We start with a 64-residue helical minibinder and its target, an alkyl hydroperoxide reductase subunit C/thiol specific antioxidant domain-containing protein from Cyclobacteriaceae.

Target: MKKLATASLLFLCVILTCAAQNLNELSATDAVTGSPKSLGSMVNGKGIVLVFHSLNCPFTKMYEGRLKAMKSTFQNQGFAFALVNPEVGNAEADQLPLRTFIDQTGLKMAYLIDAGQAWTKAFNITKIPEVIVLVKGENGLEIQYRGAIDNNPQAESAVSEKYLERALNQILRGETTTPGQVRAVGCNVRTY

Starting binder: DEIAKIIEAFRKYYGGIDFDQVETEDDLREWFRNNGYSDEMDEEFIEALFDIMLEYREEERRRR

Predicted structure:
Amino acid sequence: MKKLATASLLFLCVILTCAAQNLNELSATDAVTGSPKSLGSMVNGKGIVLVFHSLNCPFTKMYEGRLKAMKSTFQNQGFAFALVNPEVGNAEADQLPLRTFIDQTGLKMAYLIDAGQAWTKAFNITKIPEVIVLVKGENGLEIQYRGAIDNNPQAESAVSEKYLERALNQILRGETTTPGQVRAVGCNVRTY
Amino acid sequence: DEIAKIIEAFRKYYGGIDFDQVETEDDLREWFRNNGYSDEMDEEFIEALFDIMLEYREEERRRR
């Protein structure tokens, strides 16, 4: 009888752990340093902007300049920025192109390798680029905005809705993000 | 030239797409369907790619 009760307690603990996943504990290798980083360790100010990204998706190429400008504007206002790649593994052959990309662009941010797609699945990411804006709340990290960067990937001059910038400014003013979510346009993420 | 780089990125990512054979959004949908990319056929994706193509063609026309 005690062995059955012990097995039931272990089963309950495993279920509770899986059902109550702590976003702070999500971990991935940073291609820039070669070291693992947890999501929680990267949030040392107001929040973090995660950008799901790949080197080959043309939509990420379209947004490169705008992301650099966004990081430059908001990094000193308490927002960390990190790229997350769901399409590559942890081998040196996979890491080197990502590190080279960071060096060549001067983005100066972490480039996380989501090799097992734990981050992709935790956030239910379907598009590249798709952003997740997380802030520190009373109950841990909370998503305050997700989805599109703006309403016109193909032409910055034709943008009429700067969704990510608006969300970040609203958060800085202590306001509710409106909209809190906008569907991203980009390359599909294949889950496996 | 930015448009040209974007067009080349699409050609590399969706290998073998021939933008010269695309006259309408439906031509894009048909190409993606026939080449195993049915998952990429949401409306906003097709509209964005088609708009990029139209800008590219206009710039190519002006160079000539």

The binder's first helix lays Ile6, Ala9 and Phe10 across a largely nonpolar target patch formed by Pro58, Phe59, Lys61 and Met62, while its Tyr13 reaches the target's Cys57 and Cys187. A binder loop meets target Asn188, Lys127 and Arg183, and the third helix covers target Phe59, Met62, Gln154 and Val185. All the structures and outcomes we discuss are model predictions, not measurements.

## Round 1: Lys5 and Ala48

With Lys5→Glu/Ala48→Ile, predicted binding is far stronger. On the third helix, Ala48 only grazes the target, whereas isoleucine nestles among target Phe59, Pro153, Gln154 and Val185. On the first helix, Glu5 gains just a light touch with target Lys61. Filling nonpolar space is the likelier explanation, though the mutations arrive together. We keep both.

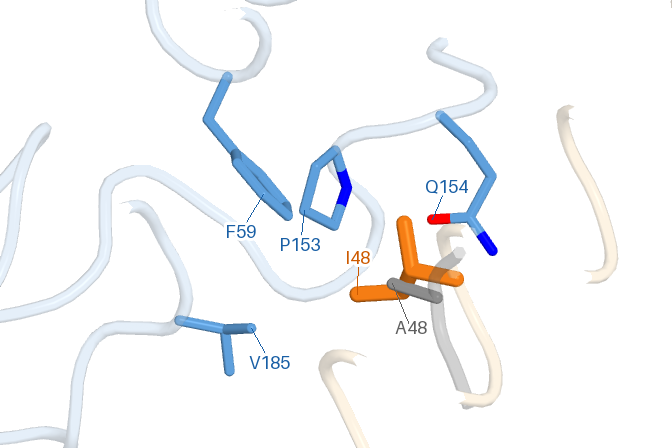
Ala48→Ile, with the old side chain gray, the new one orange, and target Phe59, Pro153, Gln154 and Val185 blue. Only one of the repeated predictions is pictured each time, with dashes for its possible hydrogen bonds; the description keeps to bonds found in a majority of the models.

## Round 2: Ile6

Ile6→Thr is predicted to destabilize the complex. Isoleucine rests against target Met62, which the smaller, more polar threonine hardly reaches, so nonpolar contact is probably lost. Ile6 stays.

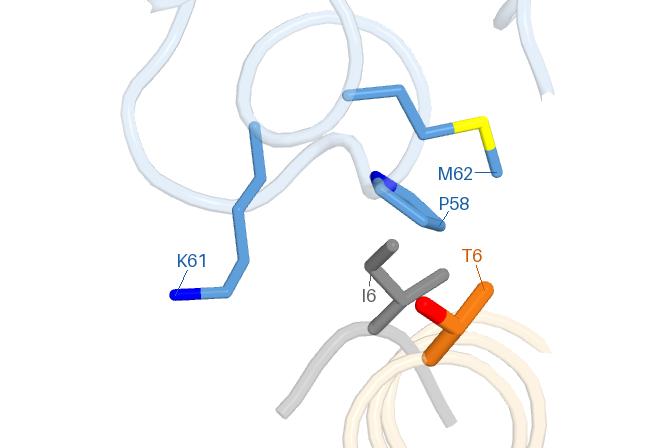
Ile6→Thr beside target Pro58, Lys61 and Met62.

## Round 3: Glu5 and Ile48

Glu5→Lys/Ile48→Thr ranks worse than the best design so far. Threonine retains target Phe59 but loses Pro153, Gln154 and Val185, while position 5 loses target Lys61. A salt bridge gained between binder Asp42 and target Lys127 apparently cannot compensate. We discard the pair without being able to divide the blame.

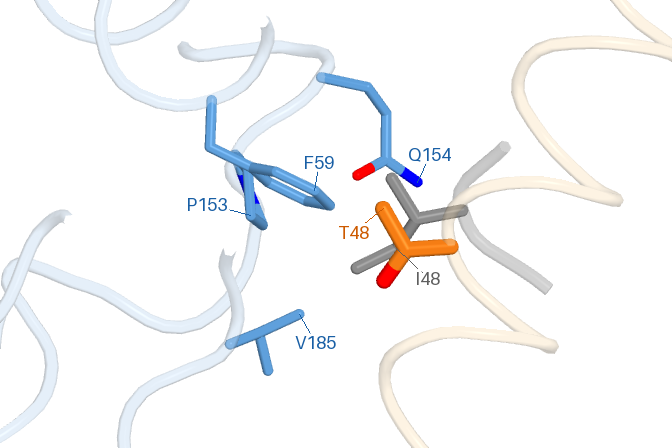
Ile48→Thr among target Phe59, Pro153, Gln154 and Val185.

## Round 4: Ile6

Predicted affinity is lower with Ile6→Asn, so we leave it behind. Asparagine lies against target Met62 just as isoleucine does, suggesting that contact alone is insufficient: a polar amide is a poor partner for methionine.

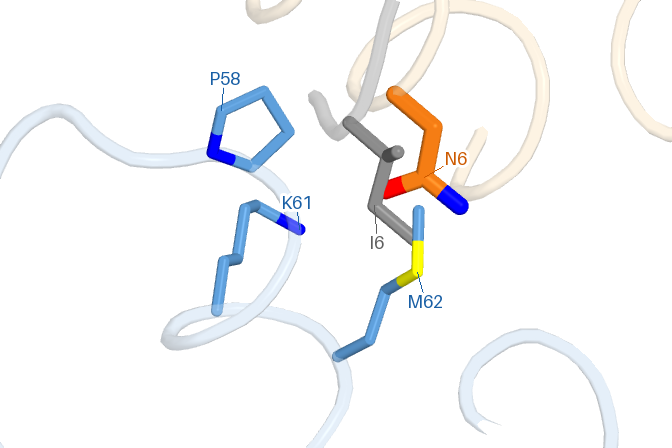
Ile6→Asn near target Pro58, Lys61 and Met62.

## Round 5: Lys12

Lys12→Arg leaves the ranking essentially unchanged. Neither side chain consistently reaches the target from this first-helix position, and both are positive. We retain lysine.

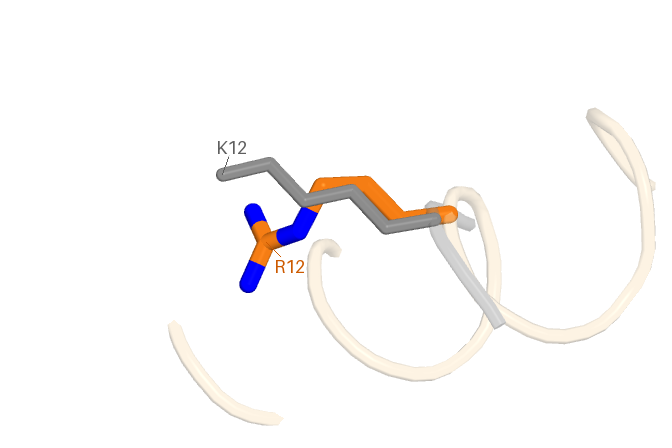
Lys12→Arg, with no target residue close enough to draw.

## Round 6: Tyr13

Tyr13→Arg is predicted to stabilize the complex. Tyrosine sits against target Asn56, Cys57, Pro58 and Cys187. Arginine occupies the same site, adding a salt bridge to target Glu87 and hydrogen bonds to the target backbone at Asn56 and Asn188. Its positive, donor-rich tip plausibly suits these oxygen atoms. Binder Ile6 also picks up target Lys61, and we carry Arg13 forward.

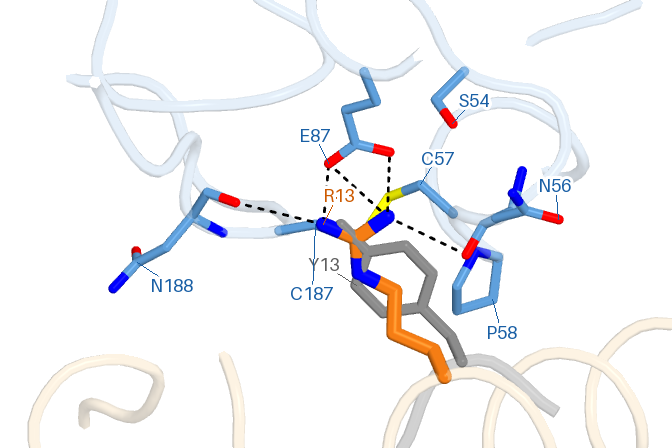
Tyr13→Arg with target Asn56, Pro58, Glu87, Cys187 and Asn188.

## Round 7: Glu40 and Ile52

Glu40→Asp/Ile52→Val ranks about the same. In the loop, aspartate stays against target Asn188 and adds a hydrogen bond to its backbone. On the third helix, the shorter valine draws back from target Met62 and Gln154. First-helix contacts shift too, so gains and losses may cancel. We adopt neither mutation.

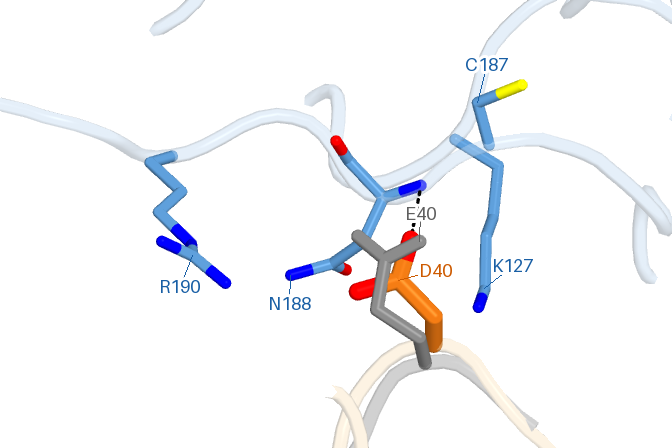
Glu40→Asp beside target Lys127, Cys187, Asn188 and Arg190.

## Round 8: Phe45

Phe45→Gly makes little difference to predicted binding. Removing this third-helix ring gives up most of its contact with target Phe59. Perhaps the binder's loop compensates, since its Met41 now meets that residue and its Glu40 forms a backbone hydrogen bond with target Asn188. Phe45 remains.

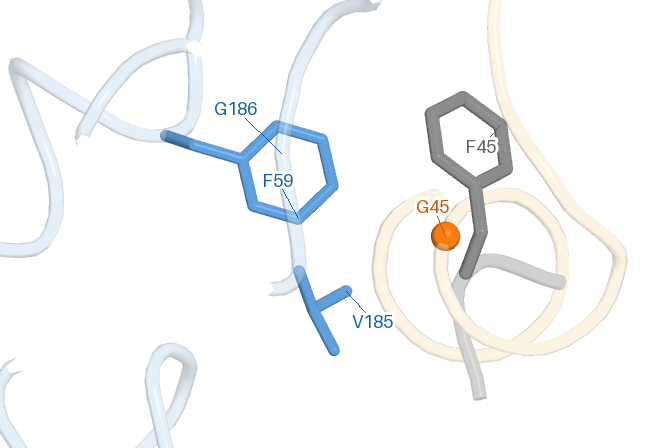
Phe45→Gly near target Phe59, Val185 and Gly186.

## Round 9: Glu60

Glu60→Gln is expected to neither help nor hurt. Far along the binder's third helix, neither residue makes lasting contact with the target. We keep glutamate.

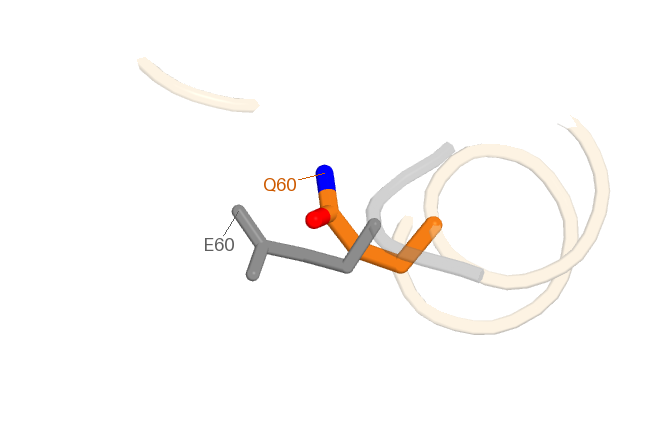
Glu60→Gln, with no target residue near enough to show.

## Round 10: Ile6 and Lys12

Ile6→Thr/Lys12→Arg weakens predicted binding and is dropped. Isoleucine's contacts with target Lys61 and Met62 give way to glancing ones with Pro58 and Met62, and binder Asp51 loses its hydrogen bond to target Gln154. Position 12 remains outside the interface. The earlier single mutations point to threonine as the likely cause.

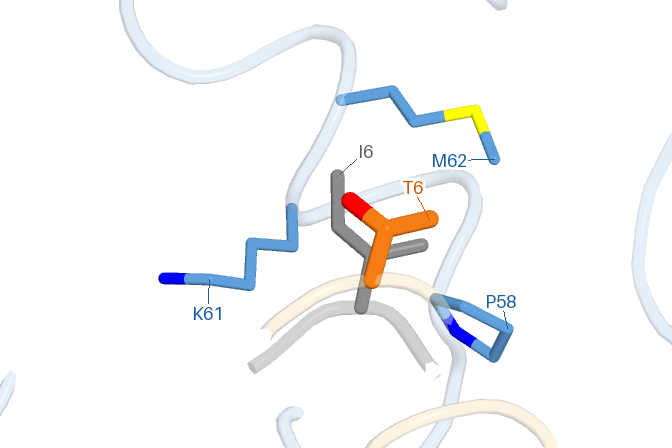
Ile6→Thr alongside target Pro58, Lys61 and Met62.

## Round 11: Glu40

With Glu40→Leu, predicted affinity is far lower. Leucine preserves contact with target Asn188, adds a backbone hydrogen bond to it and reaches target Arg190, so the contacts do not explain the drop. A greasy side chain may be unwelcome in this polar, positively charged neighborhood. Glu40 stays.

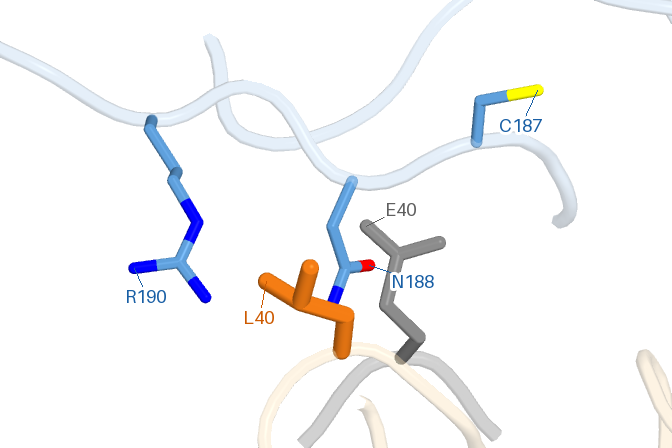
Glu40→Leu next to target Cys187, Asn188 and Arg190.

## Round 12: Arg13

Arg13→Gln is expected to hurt. Glutamine still touches target Pro58 and Cys187, but lacks arginine's salt bridge to target Glu87 and its hydrogen bonds to the target backbone. It is probably missing both reach and charge, and we set it aside.

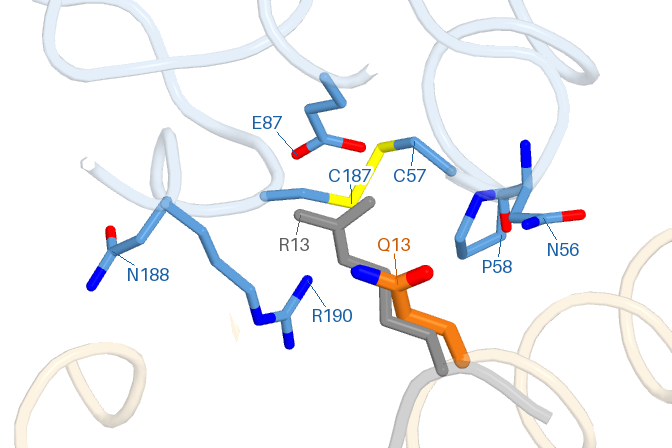
Arg13→Gln amid target Asn56, Pro58, Glu87, Cys187 and Asn188.

## Round 13: Glu5

After Glu5→Gln, predicted affinity is about level. In the best design so far, Glu5 now forms a salt bridge with target Lys61, which glutamine merely brushes. That bridge seems to contribute little, though Glu5 remains in place.

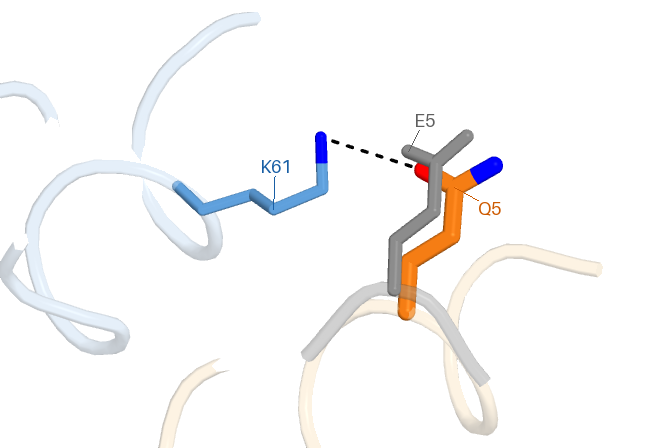
Glu5→Gln beside target Lys61.

## Round 14: Arg13

Arg13→Lys ranks worse. Lysine keeps the target Glu87 salt bridge and Cys187 contact, but loses target Cys57 and Pro58 along with the hydrogen bonds to the target backbone. Charge alone appears insufficient, so we stay with arginine and its broader tip.

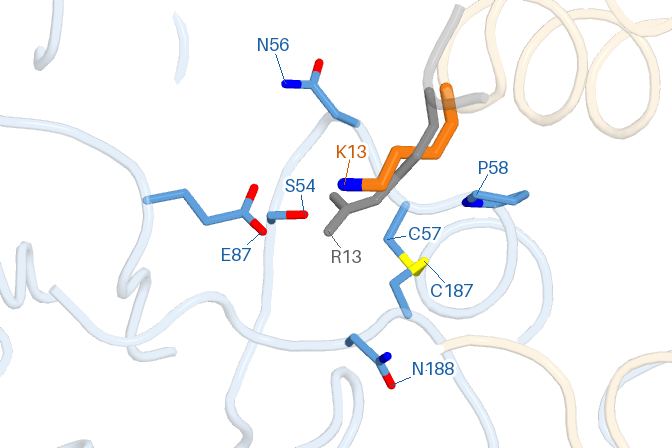
Arg13→Lys with target Asn56, Cys57, Pro58, Glu87, Cys187 and Asn188.

## Round 15: Tyr14

Predicted binding is weaker with Tyr14→Leu. Just past the first helix, tyrosine only skims target Cys187, and leucine loses even that. Neighboring Arg13 also loses target Cys57 and its hydrogen bond to target Asn188, suggesting that the ring helps position it. We keep Tyr14.

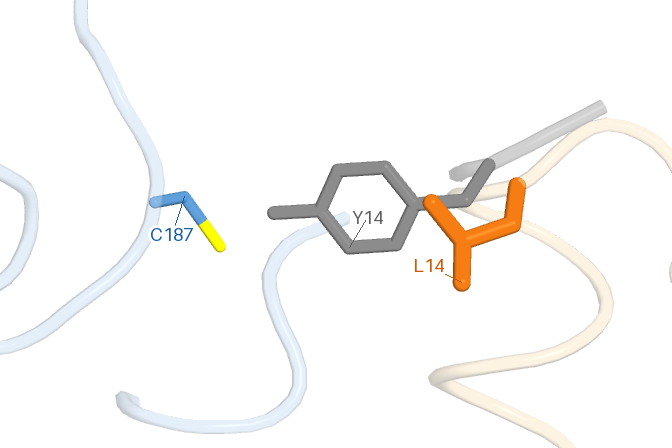
Tyr14→Leu near target Cys187.

## Round 16: Ala9

Ala9→Val is expected to help, and we carry it forward. By now alanine contacts only target Pro58, while valine also reaches Asn56, Cys57 and Lys61, probably filling spare room beneath the first helix. Elsewhere, binder Tyr14 and Glu40 gain contacts, although binder Phe10 loses target Phe59 and Met62.

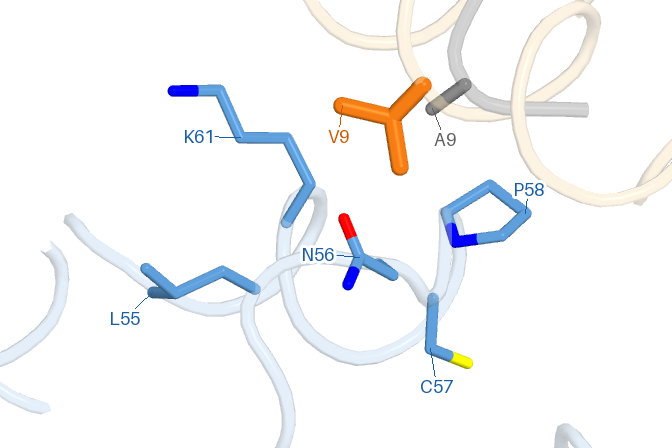
Ala9→Val among target Leu55, Asn56, Cys57, Pro58 and Lys61.

## Round 17: Arg13

Arg13→His is predicted to destabilize the complex greatly. Histidine maintains contact with target Asn56, Pro58 and Cys187, but forfeits the Glu87 salt bridge and the hydrogen bond to Asn188. Shorter and mostly neutral, it probably cannot span this site. Binder Leu49 also loses target Pro58. Arginine stays.

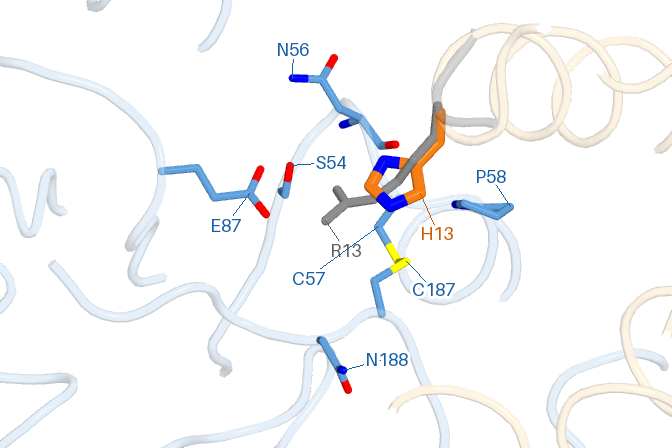
Arg13→His beside target Asn56, Pro58, Glu87, Cys187 and Asn188.

## Round 18: Ile6 and Glu40

Ile6→Thr/Glu40→Asp lowers predicted affinity. Threonine keeps target Met62 and trades Lys61 for Pro58. Aspartate still touches target Asn188, but loses Cys187 and the hydrogen bonds to Lys127 and Asn188. Threonine has hurt before, yet either mutation could contribute, and we take neither.

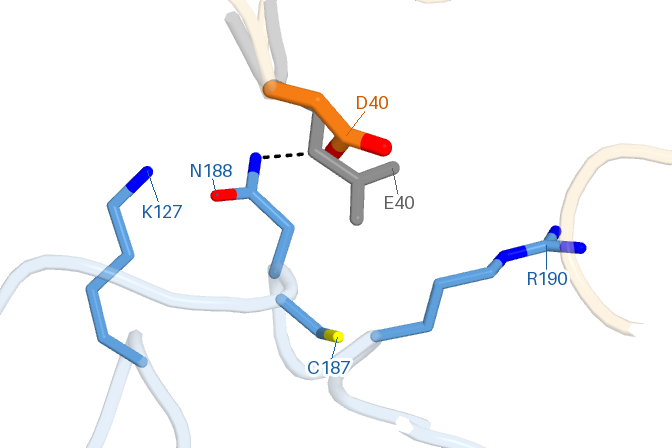
Glu40→Asp with target Lys127, Cys187, Asn188 and Arg190.

## What the predictions favor

The best design overall carries Lys5→Glu/Ala9→Val/Tyr13→Arg/Ala48→Ile. It ranks far better than the start, and its interface is predicted with confidence.

Final binder: DEIAEIIEVFRKRYGGIDFDQVETEDDLREWFRNNGYSDEMDEEFIEILFDIMLEYREEERRRR

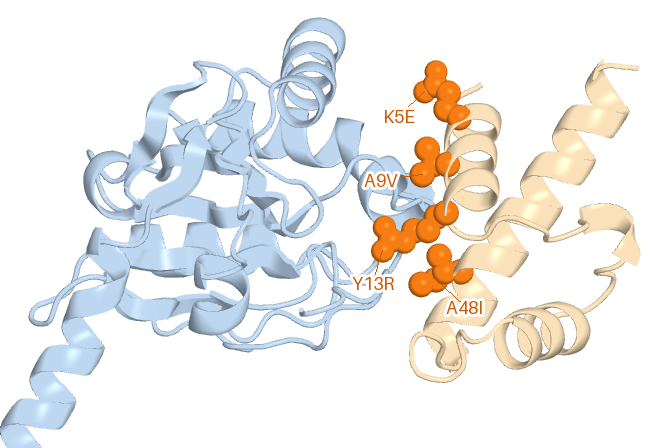
The final complex, with the target pale blue, the binder pale orange and side chains that differ from the start as orange spheres.

So what does this target want? Around its Pro58, Phe59 and Met62, the predictions favor branched nonpolar side chains: isoleucine at binder position 6, valine at 9 and probably isoleucine at 48, which is never tested alone. At binder position 13 they favor arginine, which pairs with target Glu87 while hydrogen bonding to the target backbone, apparently supported by binder Tyr14. Beside target Asn188, they favor an acidic residue at binder position 40. Binder Asp42 and Glu44 form salt bridges with target Arg183, but their importance is untested.

The predictions tolerate conservative mutations at binder positions 5, 12 and 60, and even glycine at 45. They argue against small polar residues at 6, leucine at 14 and especially at 40, and replacing Arg13, even with the similarly charged lysine.